The surface covered by this antibody Fv is a mostly helical face of an MmcQ/YjbR family DNA-binding protein from Enterobacterales, where leucines and tyrosines lie among charged side chains. Every structure and outcome here is a computer prediction, with nothing measured in a laboratory.

Target sequence: MTNSDLLTYCMSKPGAEQSVHSDWKATQIKSNGVLFAMVHEVKGRPAVSLKSTPALAELLREEHNDIFPSQHLNKSHWSTLYLDGSLKDSQIYYLVDASFDQIATVK

Starting design: VH: EVQLVQSGAEVKKPGASVKVSCKASGYTFAYYPMHWVRQAPGQGLEWIGYILPYLGRTTYARKFQGRVTMTADTSTSTVYMELSSLRSEDTAVYYCARSNLLDYRALHYWGQGTLVTVSS VL: DVQVTQSPSSLSASVGDRVTITCRSSQSLSFNPRFDLISWYLHKPGKAPQLLIYEASDRASGVPDRFSGSGSGTDFTLTISSLQPEDFATYYCQQAVNNRATFGQGTKVEIK

Here is the predicted structure of the unmutated complex.
């Protein structure tokens, strides 16, 4: 999956708006002012940072070598994952949905 | 080993409610959606909905909206499905089913099924 | 809701036959151009359903390679390359677009 593919999917979420964080060379995606995804590069590879609960983040990092703590965001809630690694596109989209659900109103 | 063990068979009268349980083991319960699927005699499979236990978030098939309630008890790793205002056509085997982590809505694990009979 | 329709409703076959079952969706099941959100299940009376194929073409763990899935967009096929005695069952496709699922009406595969 490319950064462009992932950005397109994130922007399909209700109320999604993007902006560039020039210092981090990252595209931030927010819904109603709340960040749920950050698209960037890590060690020259396409990556996304996504939000979860601390317990889920630890489970994901334990189970997947391509999921690790965010460099720039709160490490308890934010994990970074490679888009070109061992995760399937469907798994990456699932994590985008889970991140958006963290910030969305229930229902 | 993932296991889903459901409560026993139920016999109900029309207009009553039924609450079926599904106790999970062998995985981290809270983070996997639990789905419910039924099959009436001579009919196909019918998806009812799912619950995401750690958020309490539910999504129900439109046919069941207003009659079904799903809840989860993380302390006992158990999901409940309650169906109200029962009719004879609600007679079916009810299954709980779980996807894998990060595996979008494919139902990899299934409970043994619970027969619910609605008769006068 | 997205509806899926299976064809045929039933078929008769012998052990060793190649069997194909189709599933047609009322709208595209593509989540992105690389995969489709459709799954195939096997169901026998008195037993829980068993996942065979997910994301149109991926075999679930422990599923024999005689089962394969293909198609994209709105038209999908389950193929059993050489039918075995344990494969006489009812088969269901399932879509999962838009946070809701629906099953096809089923295809009963019977012994000839």
């Amino acid at each position: 999956m490319t950064n462009s593919d992932l950005l397109t999917y994130c922007m399909s979420k209700p109320g999604a708006e993007q902006s560039v964080h020039s210092d981090w060379k990252a595209t931030q995606i927010k819904s109603n002012g709340v960040l749920f995804a950050m698209v960037h590069e890590v060690k020259g590879r396409p990556a996304v940072s996504l939000k979860s609960t601390p317990a889920l983040a630890e489970l994901l990092r334990e189970e997947h070598n391509d999921i690790f703590p965010s460099q720039h965001l709160n490490k308890s809630h934010w994990s970074t994952l490679y888009l070109d690694g061992s995760l399937k596109d469907s798994q990456i989209y699932y994590l985008v949905d889970a991140s958006f659900d963290q910030i969305a109103t229930v229902k | 080993e993932v296991q889903l063990v459901q409560s026993g068979a139920e016999v109900k009268k029309p207009g009553a409610s039924v609450k079926v349980s599904c106790k999970a083991s062998g995985y981290t319960f809270a983070y996997y959606p639990m789905h419910w699927v039924r099959q009436a005699p001579g009919q196909g499979l019918e998806w009812i909905g799912y619950i995401l236990p750690y958020l309490g978030r539910t999504t129900y098939a439109r046919k069941f909206q207003g009659r079904v309630t799903m809840t989860a008890d993380t302390s006992t790793s158990t999901v409940y499905m309650e169906l109200s205002s029962l009719r004879s056509e609600d007679t079916a085997v009810y299954y709980c089913a779980r996807s894998n982590l990060l595996d979008y809505r494919a139902l990899h694990y299934w409970g043994q099924g619970t027969l619910v009979t609605v008769s006068s | 809701d997205v509806q899926v329709t299976q064809s045929p409703s039933s078929l008769s076959a012998s052990v060793g036959d190649r069997v194909t079952i189709t599933c047609r969706s009322s709208q595209s099941l593509s989540f992105n151009p690389r995969f489709d959100l459709i799954s195939w299940y096997l169901h026998k009376p008195g037993k829980a359903p068993q996942l065979l194929i997910y994301e149109a073409s991926d075999r679930a763990s422990g599923v024999p390679d005689r089962f394969s899935g293909s198609g994209s967009g709105t038209d999908f096929t389950l193929t059993i390359s050489s039918l075995q005695p344990e494969d006489f069952a009812t088969y269901y496709c399932q879509q999962a677009v838009n946070n809701r699922a629906t099953f096809g009406q089923g295809t009963k595969v019977e012994i000839k």

Numbering runs sequentially along each chain instead of following an antibody scheme. Binder residues are marked heavy or light, and all others belong to the target.

At the start, CDR-H3 sets heavy Leu101, Leu102 and Tyr104 against the target's helices around Leu60 and Tyr94. CDR-L1 gathers around Tyr93, with light Arg34 reaching Asp5 and Asp89, while light Glu55 and Asp58 of CDR-L2 pair with the target's Lys88. Each step modifies the best design so far, called the reference, and is compared with it.

Step 1 combines heavy Y31F in CDR-H1 with heavy R57Q in CDR-H2, and the result scores above the starting design, becoming the reference. Heavy Tyr31 lies against Ala55 and Leu56; phenylalanine keeps both and adds Leu59. Heavy Gln57 gives up the arginine's salt bridge to Asp101 and finds no lasting partner. A ring without a hydroxyl may suit the nonpolar patch, though neither replacement can be credited separately.

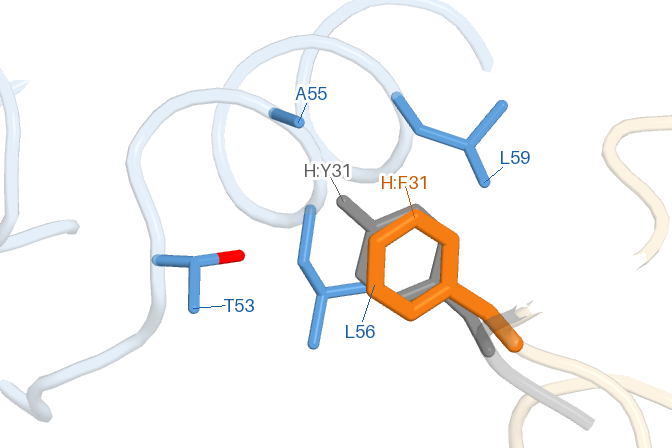
Heavy Y31F beside Ala55, Leu56 and Leu59, with the old side chain in gray, the new one in orange and target residues in blue. Here and below, any dashes link polar atoms that lie close in one sampled model; the discussion ignores those that don't recur across predictions.

Step 2 makes light F35L in CDR-L1, and predicted binding is reduced. In the reference, light Phe35 rests against Asp89, Ser90 and Tyr93. The leucine variant cannot be placed reliably on the target, so its contacts are unknown. A branched side chain probably covers this spot less well than a flat ring, and the phenylalanine stays.

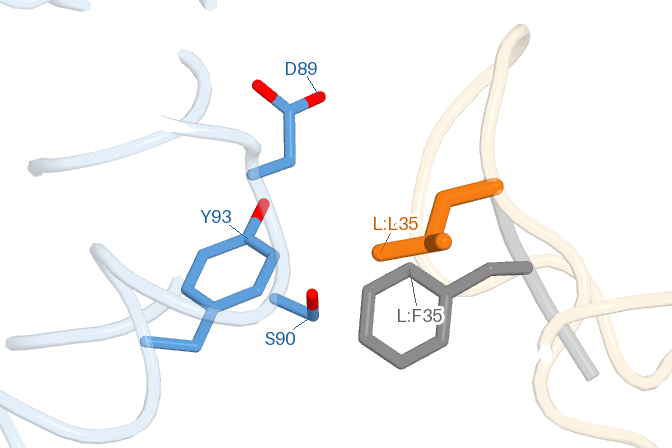
Light F35L with the target's Asp89, Ser90 and Tyr93.

Light D58P, in step 3, scores far below the reference and is dropped. The aspartate in CDR-L2 forms a salt bridge with Lys88, whereas the proline variant has no dependable binding geometry. Proline both removes the charge and restricts the backbone, and either effect could account for the loss.

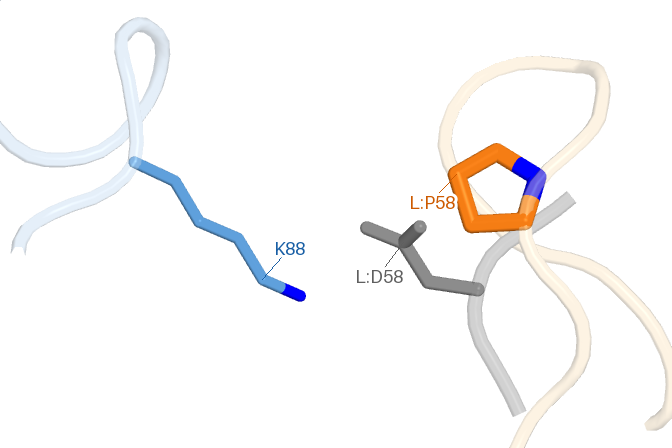
Light D58P and the target's Lys88.

Step 4 introduces heavy P33R in CDR-H1, which is predicted to stabilize the complex. The proline has no persistent contact with the target, but arginine hydrogen-bonds to Tyr94 and forms a salt bridge with Asp101. Elsewhere, light Phe31 picks up contact with Tyr9. The long, positive side chain appears to reach polar partners that proline cannot, and it is carried forward.

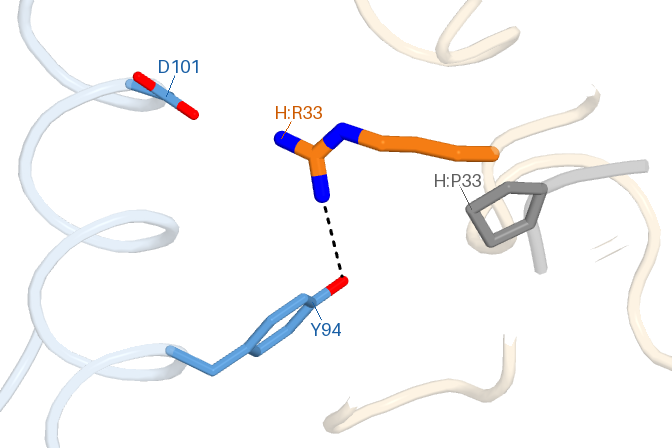
Heavy P33R with the target's Tyr94 and Asp101.

In step 5, light N32R and light F35Y together score below the reference, so neither is kept. Light Arg32 stays against Tyr93 but exchanges the asparagine's hydrogen bond to that residue for a salt bridge with Asp5. Light Tyr35 retains Asp89 and Ser90 while losing Tyr93. A looser hold on Tyr93 may outweigh the new charge pair, although the two replacements cannot be judged apart here.

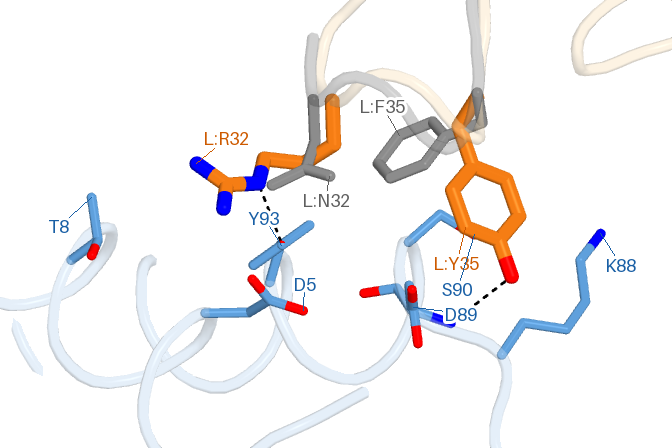
Light N32R and F35Y among the target's Asp5, Asp89, Ser90 and Tyr93.

Heavy L102P is step 6, and it greatly reduces predicted binding. This CDR-H3 leucine nestles among His64, Gln91, Tyr94 and Leu95, bridging two helical stretches of the target. With proline, no trustworthy arrangement emerges. The likely costs are lost hydrophobic packing and an altered loop shape, and the leucine remains.

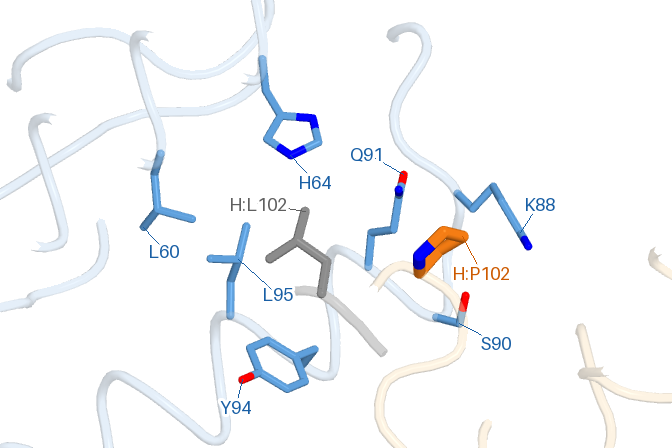
Heavy L102P, with the variant laid onto the earlier design's pose, near Leu60, His64, Gln91, Tyr94 and Leu95.

Step 7, heavy Y104K, is predicted to destabilize the complex severely and is set aside. Heavy Tyr104 leans on Tyr94 and hydrogen-bonds to Asp97. Lysine could in principle pair with that aspartate, yet the variant finds no convincing placement, which suggests that a positive charge cannot substitute for the ring and its hydroxyl.

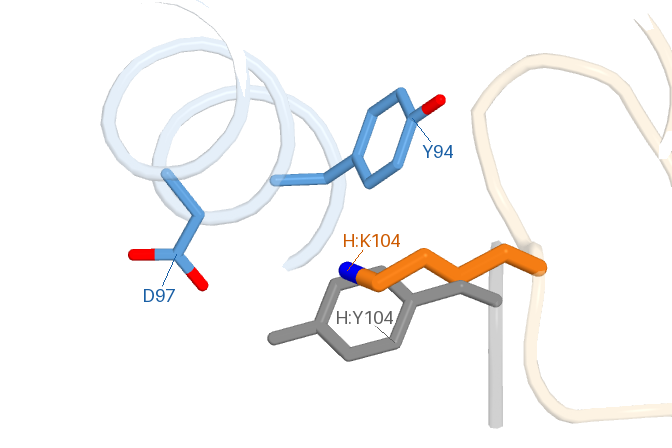
Heavy Y104K next to the target's Tyr94 and Asp97.

Step 8 pairs light P33G with light F35Y; predicted binding is improved, and both enter the reference. Neither proline nor glycine at light position 33 steadily touches the target, and light Tyr35 keeps the phenylalanine's contacts with Asp89, Ser90 and Tyr93. Between them, light Arg34 gains packing against Asp89 and Tyr93 and a hydrogen bond to Tyr93. Hydrogen bonds disappear from light Asn32 to Tyr93, from heavy Tyr104 to Asp97, and from the heavy Leu101 backbone to Tyr94. Glycine may let CDR-L1 settle well enough to offset those losses.

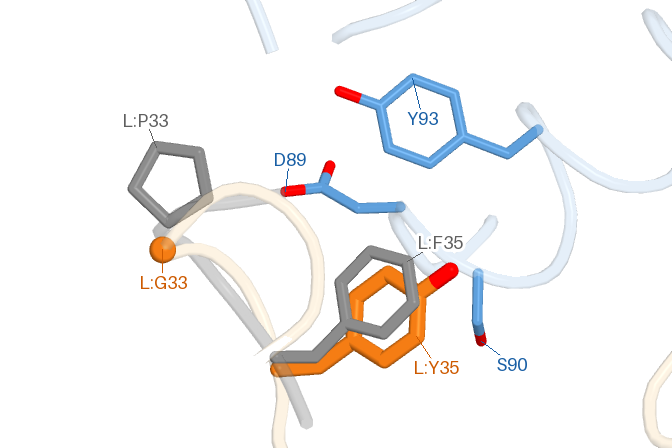
Light P33G and F35Y with the target's Asp89, Ser90 and Tyr93.

Heavy Y104K returns in step 9 and scores far below the updated reference, which stands. Again the complex cannot be modelled with confidence. This time heavy Tyr104 has only its packing against Tyr94 to lose, so the ring seems to matter even without the hydrogen bond to Asp97.

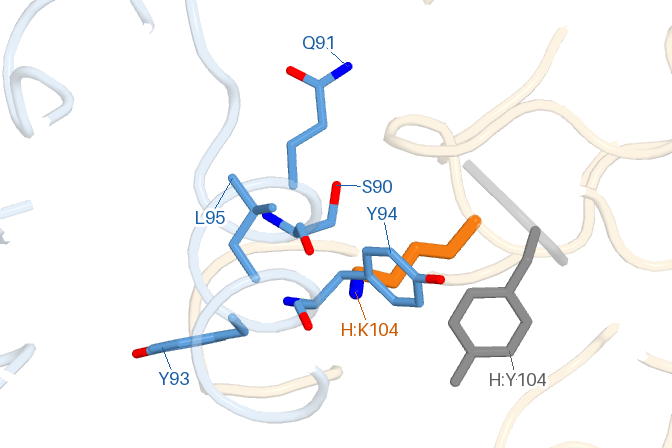
Heavy Y104K, with the variant laid onto the earlier design's pose, near Ser90, Gln91, Tyr93, Tyr94 and Leu95.

Step 10 makes light N32R alone, which improves predicted binding and is adopted. Where asparagine touches only Tyr93, the longer arginine lies against both Tyr9 and Tyr93. This design differs from the lower-scoring one of step 5 only by light Gly33, so the glycine helps in this setting, perhaps by freeing the loop to position its larger side chains.

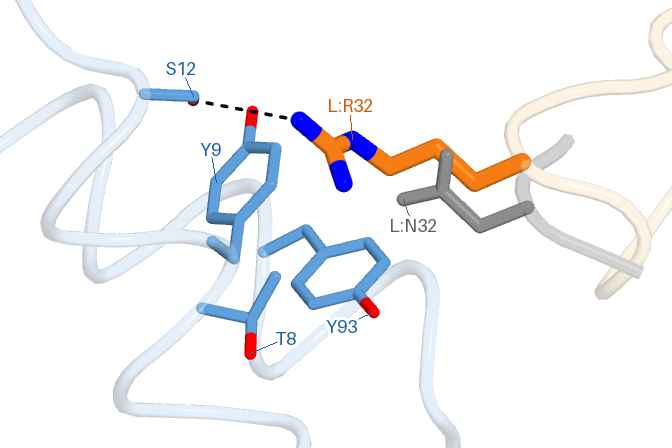
Light N32R beside the target's Thr8, Tyr9, Ser12 and Tyr93.

With heavy F31A and light F31R in step 11, predicted binding is sharply reduced. Heavy Phe31 covers Ala55, Leu56 and Leu59, and light Phe31 meets Tyr9 and Tyr93; without them, the binder's position becomes uncertain. Alanine offers little nonpolar surface and arginine puts a charge in place of a ring, so either could be responsible. Both phenylalanines are retained.

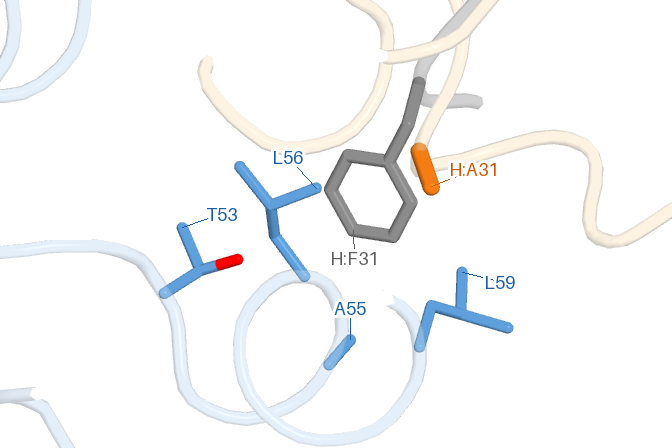
Heavy F31A with the target's Thr53, Ala55, Leu56 and Leu59.

Step 12 brings heavy L102G and light Y35R, a pair that scores far below the reference and is discarded. The binder shifts to a different pose. Heavy Gly102 only grazes Ala55, having left the leucine's site among His64, Gln91, Tyr94 and Leu95. Light Arg35 brushes Glu58 instead of covering Asp89, Ser90 and Tyr93. Removing packing from both chains at once probably leaves too little to hold the original orientation.

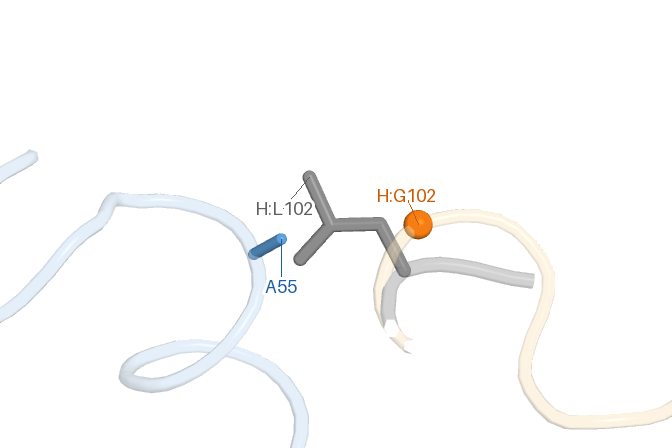
Heavy L102G near the target's Ala55, with the old binder laid onto the new pose.

Heavy Y104K and light R32Q, in step 13, are predicted to destabilize the complex strongly, and neither is kept. The tyrosine's contact with Tyr94 and the arginine's with Tyr9 and Tyr93 give way to an unresolved interface. Since the lysine alone is already very damaging, little can be inferred about the glutamine.

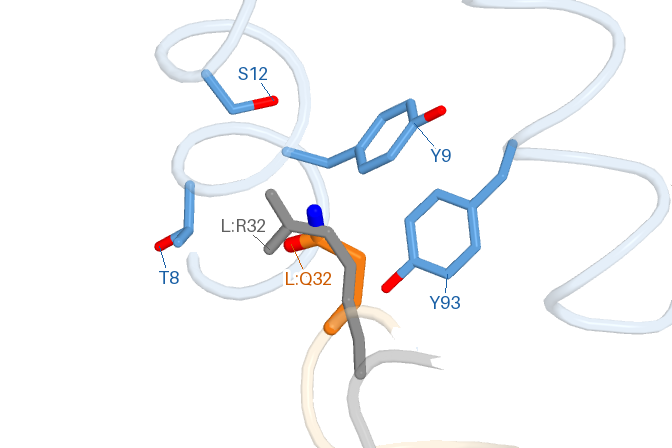
Light R32Q with the target's Thr8, Tyr9, Ser12 and Tyr93.

Step 14 combines heavy L102Y and Y104H with light R32H and R34D, and scores far below the reference. No reliable complex results. The replacements disturb the heavy-chain residues around Tyr94 and the light-chain residues around Tyr93 together. Light Arg34 also forms salt bridges with Asp5 and Asp89, which would be expected to repel an aspartate. The loss cannot be apportioned, and the whole set is dropped.

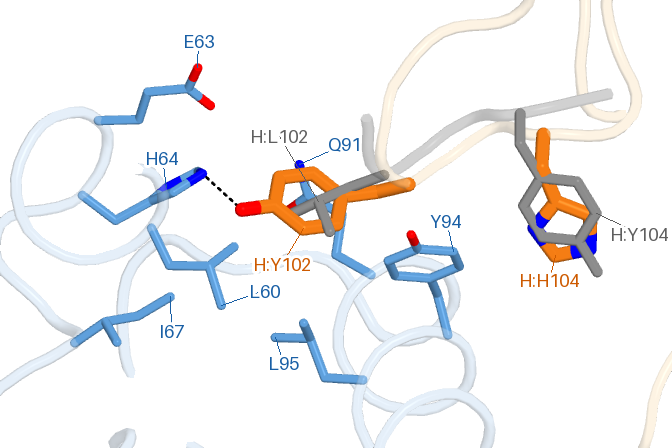
Heavy L102Y and Y104H among the target's Leu60, His64, Gln91, Tyr94 and Leu95.

In step 15, heavy L102W greatly reduces predicted binding. Tryptophan keeps Gln91, Tyr94 and Leu95, loses His64, adds Leu60, Ile67 and Leu87, and hydrogen-bonds to Glu63. Heavy Leu55 also gains contact with Asp101 and Thr105, and heavy Leu101 with Tyr94. These richer contacts do not explain the result. The bulky ring may strain the fit, and the reference keeps its leucine.

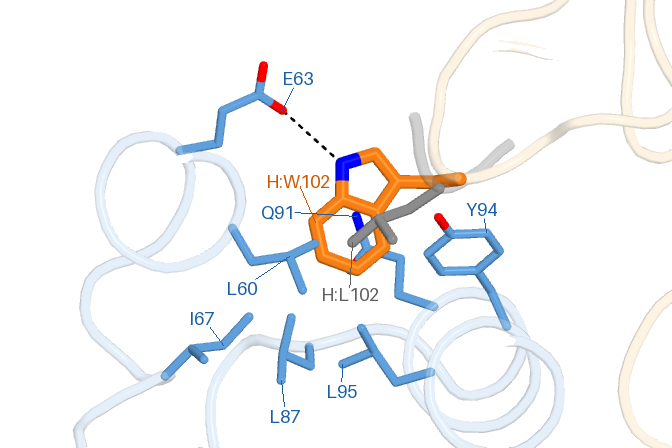
Heavy L102W surrounded by the target's Leu60, Glu63, Ile67, Leu87, Gln91, Tyr94 and Leu95.

Step 16 makes heavy R105F and A106S along with light S30N and V97L, and the set scores above the reference and is carried forward. These positions, in CDR-H3, CDR-L1 and CDR-L3, have no stable target contact before or after. Heavy Tyr104 regains its hydrogen bond to Asp97, while heavy Tyr32 loses one to Glu63 and heavy Leu101 parts from Leu56. The benefit may come indirectly through loop shape, but the contacts do not establish a cause or single out a replacement.

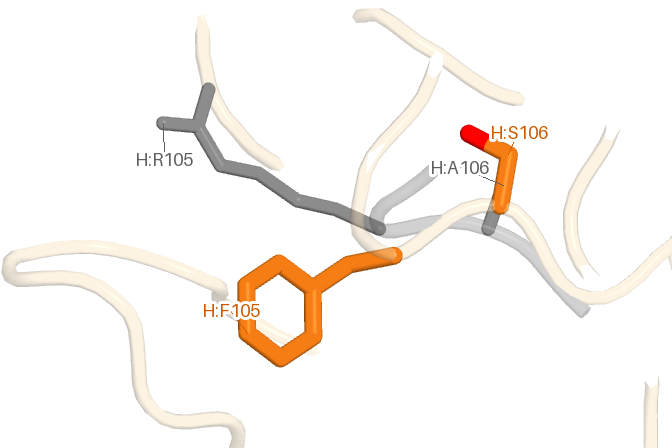
Heavy R105F and A106S, with no target residue close enough to be drawn.

Heavy H108A, in step 17, leaves predicted binding essentially unchanged, so the reference stands. Neither side chain at this CDR-H3 position engages the target consistently. Heavy Tyr54 gains contact with Thr53 as heavy Leu101 loses Leu60, shifts that may offset each other or simply matter little.

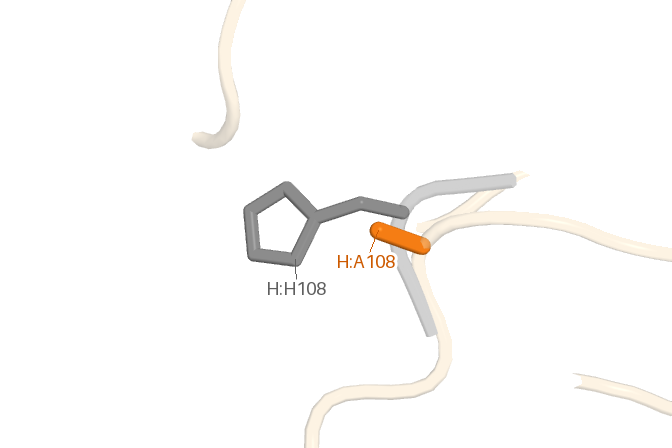
Heavy H108A, with no target residue near enough to be shown.

The best design is the one from step 16, which scores far above the start and has a confidently predicted interface. It carries heavy Y31F, P33R, R57Q, R105F and A106S, and light S30N, N32R, P33G, F35Y and V97L.

Final design: VH: EVQLVQSGAEVKKPGASVKVSCKASGYTFAFYRMHWVRQAPGQGLEWIGYILPYLGQTTYARKFQGRVTMTADTSTSTVYMELSSLRSEDTAVYYCARSNLLDYFSLHYWGQGTLVTVSS VL: DVQVTQSPSSLSASVGDRVTITCRSSQSLNFRGRYDLISWYLHKPGKAPQLLIYEASDRASGVPDRFSGSGSGTDFTLTISSLQPEDFATYYCQQALNNRATFGQGTKVEIK

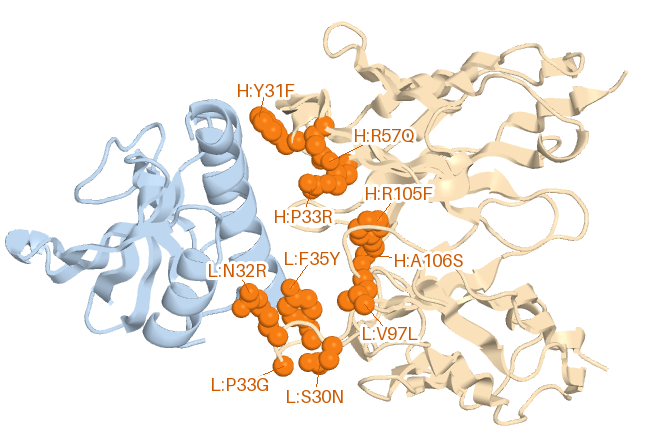
The whole final complex, with the target in pale blue, the binder in pale orange and side chains that differ from the start as orange spheres.

The predictions favor a binder built around the target's neighboring Tyr93 and Tyr94. On the Tyr94 side, they prefer a medium-sized hydrophobic residue, heavy Leu102, among Leu60, His64, Gln91 and Leu95, together with the ring of heavy Tyr104 and a long hydrogen-bond donor, heavy Arg33. Heavy Phe31 and Leu101 cover the nonpolar stretch from the target's Ala55 to Leu60, though neither position is tested alone.

On the Tyr93 side, the favored CDR-L1 has aromatic rings at light positions 31 and 35 and arginine at light position 32, supported by a flexible light Gly33. Complementary charges complete the modelled interface, with light Arg34 facing Asp5 and Asp89, and light Glu55 and Asp58 facing the target's Lys88.

The predictions argue against proline at heavy 102 or light 58, tryptophan at heavy 102, lysine at heavy 104 and leucine at light 35. They also favor judging CDR-L1 replacements together with their neighbors, and give no reason to assume that added contacts alone improve a design.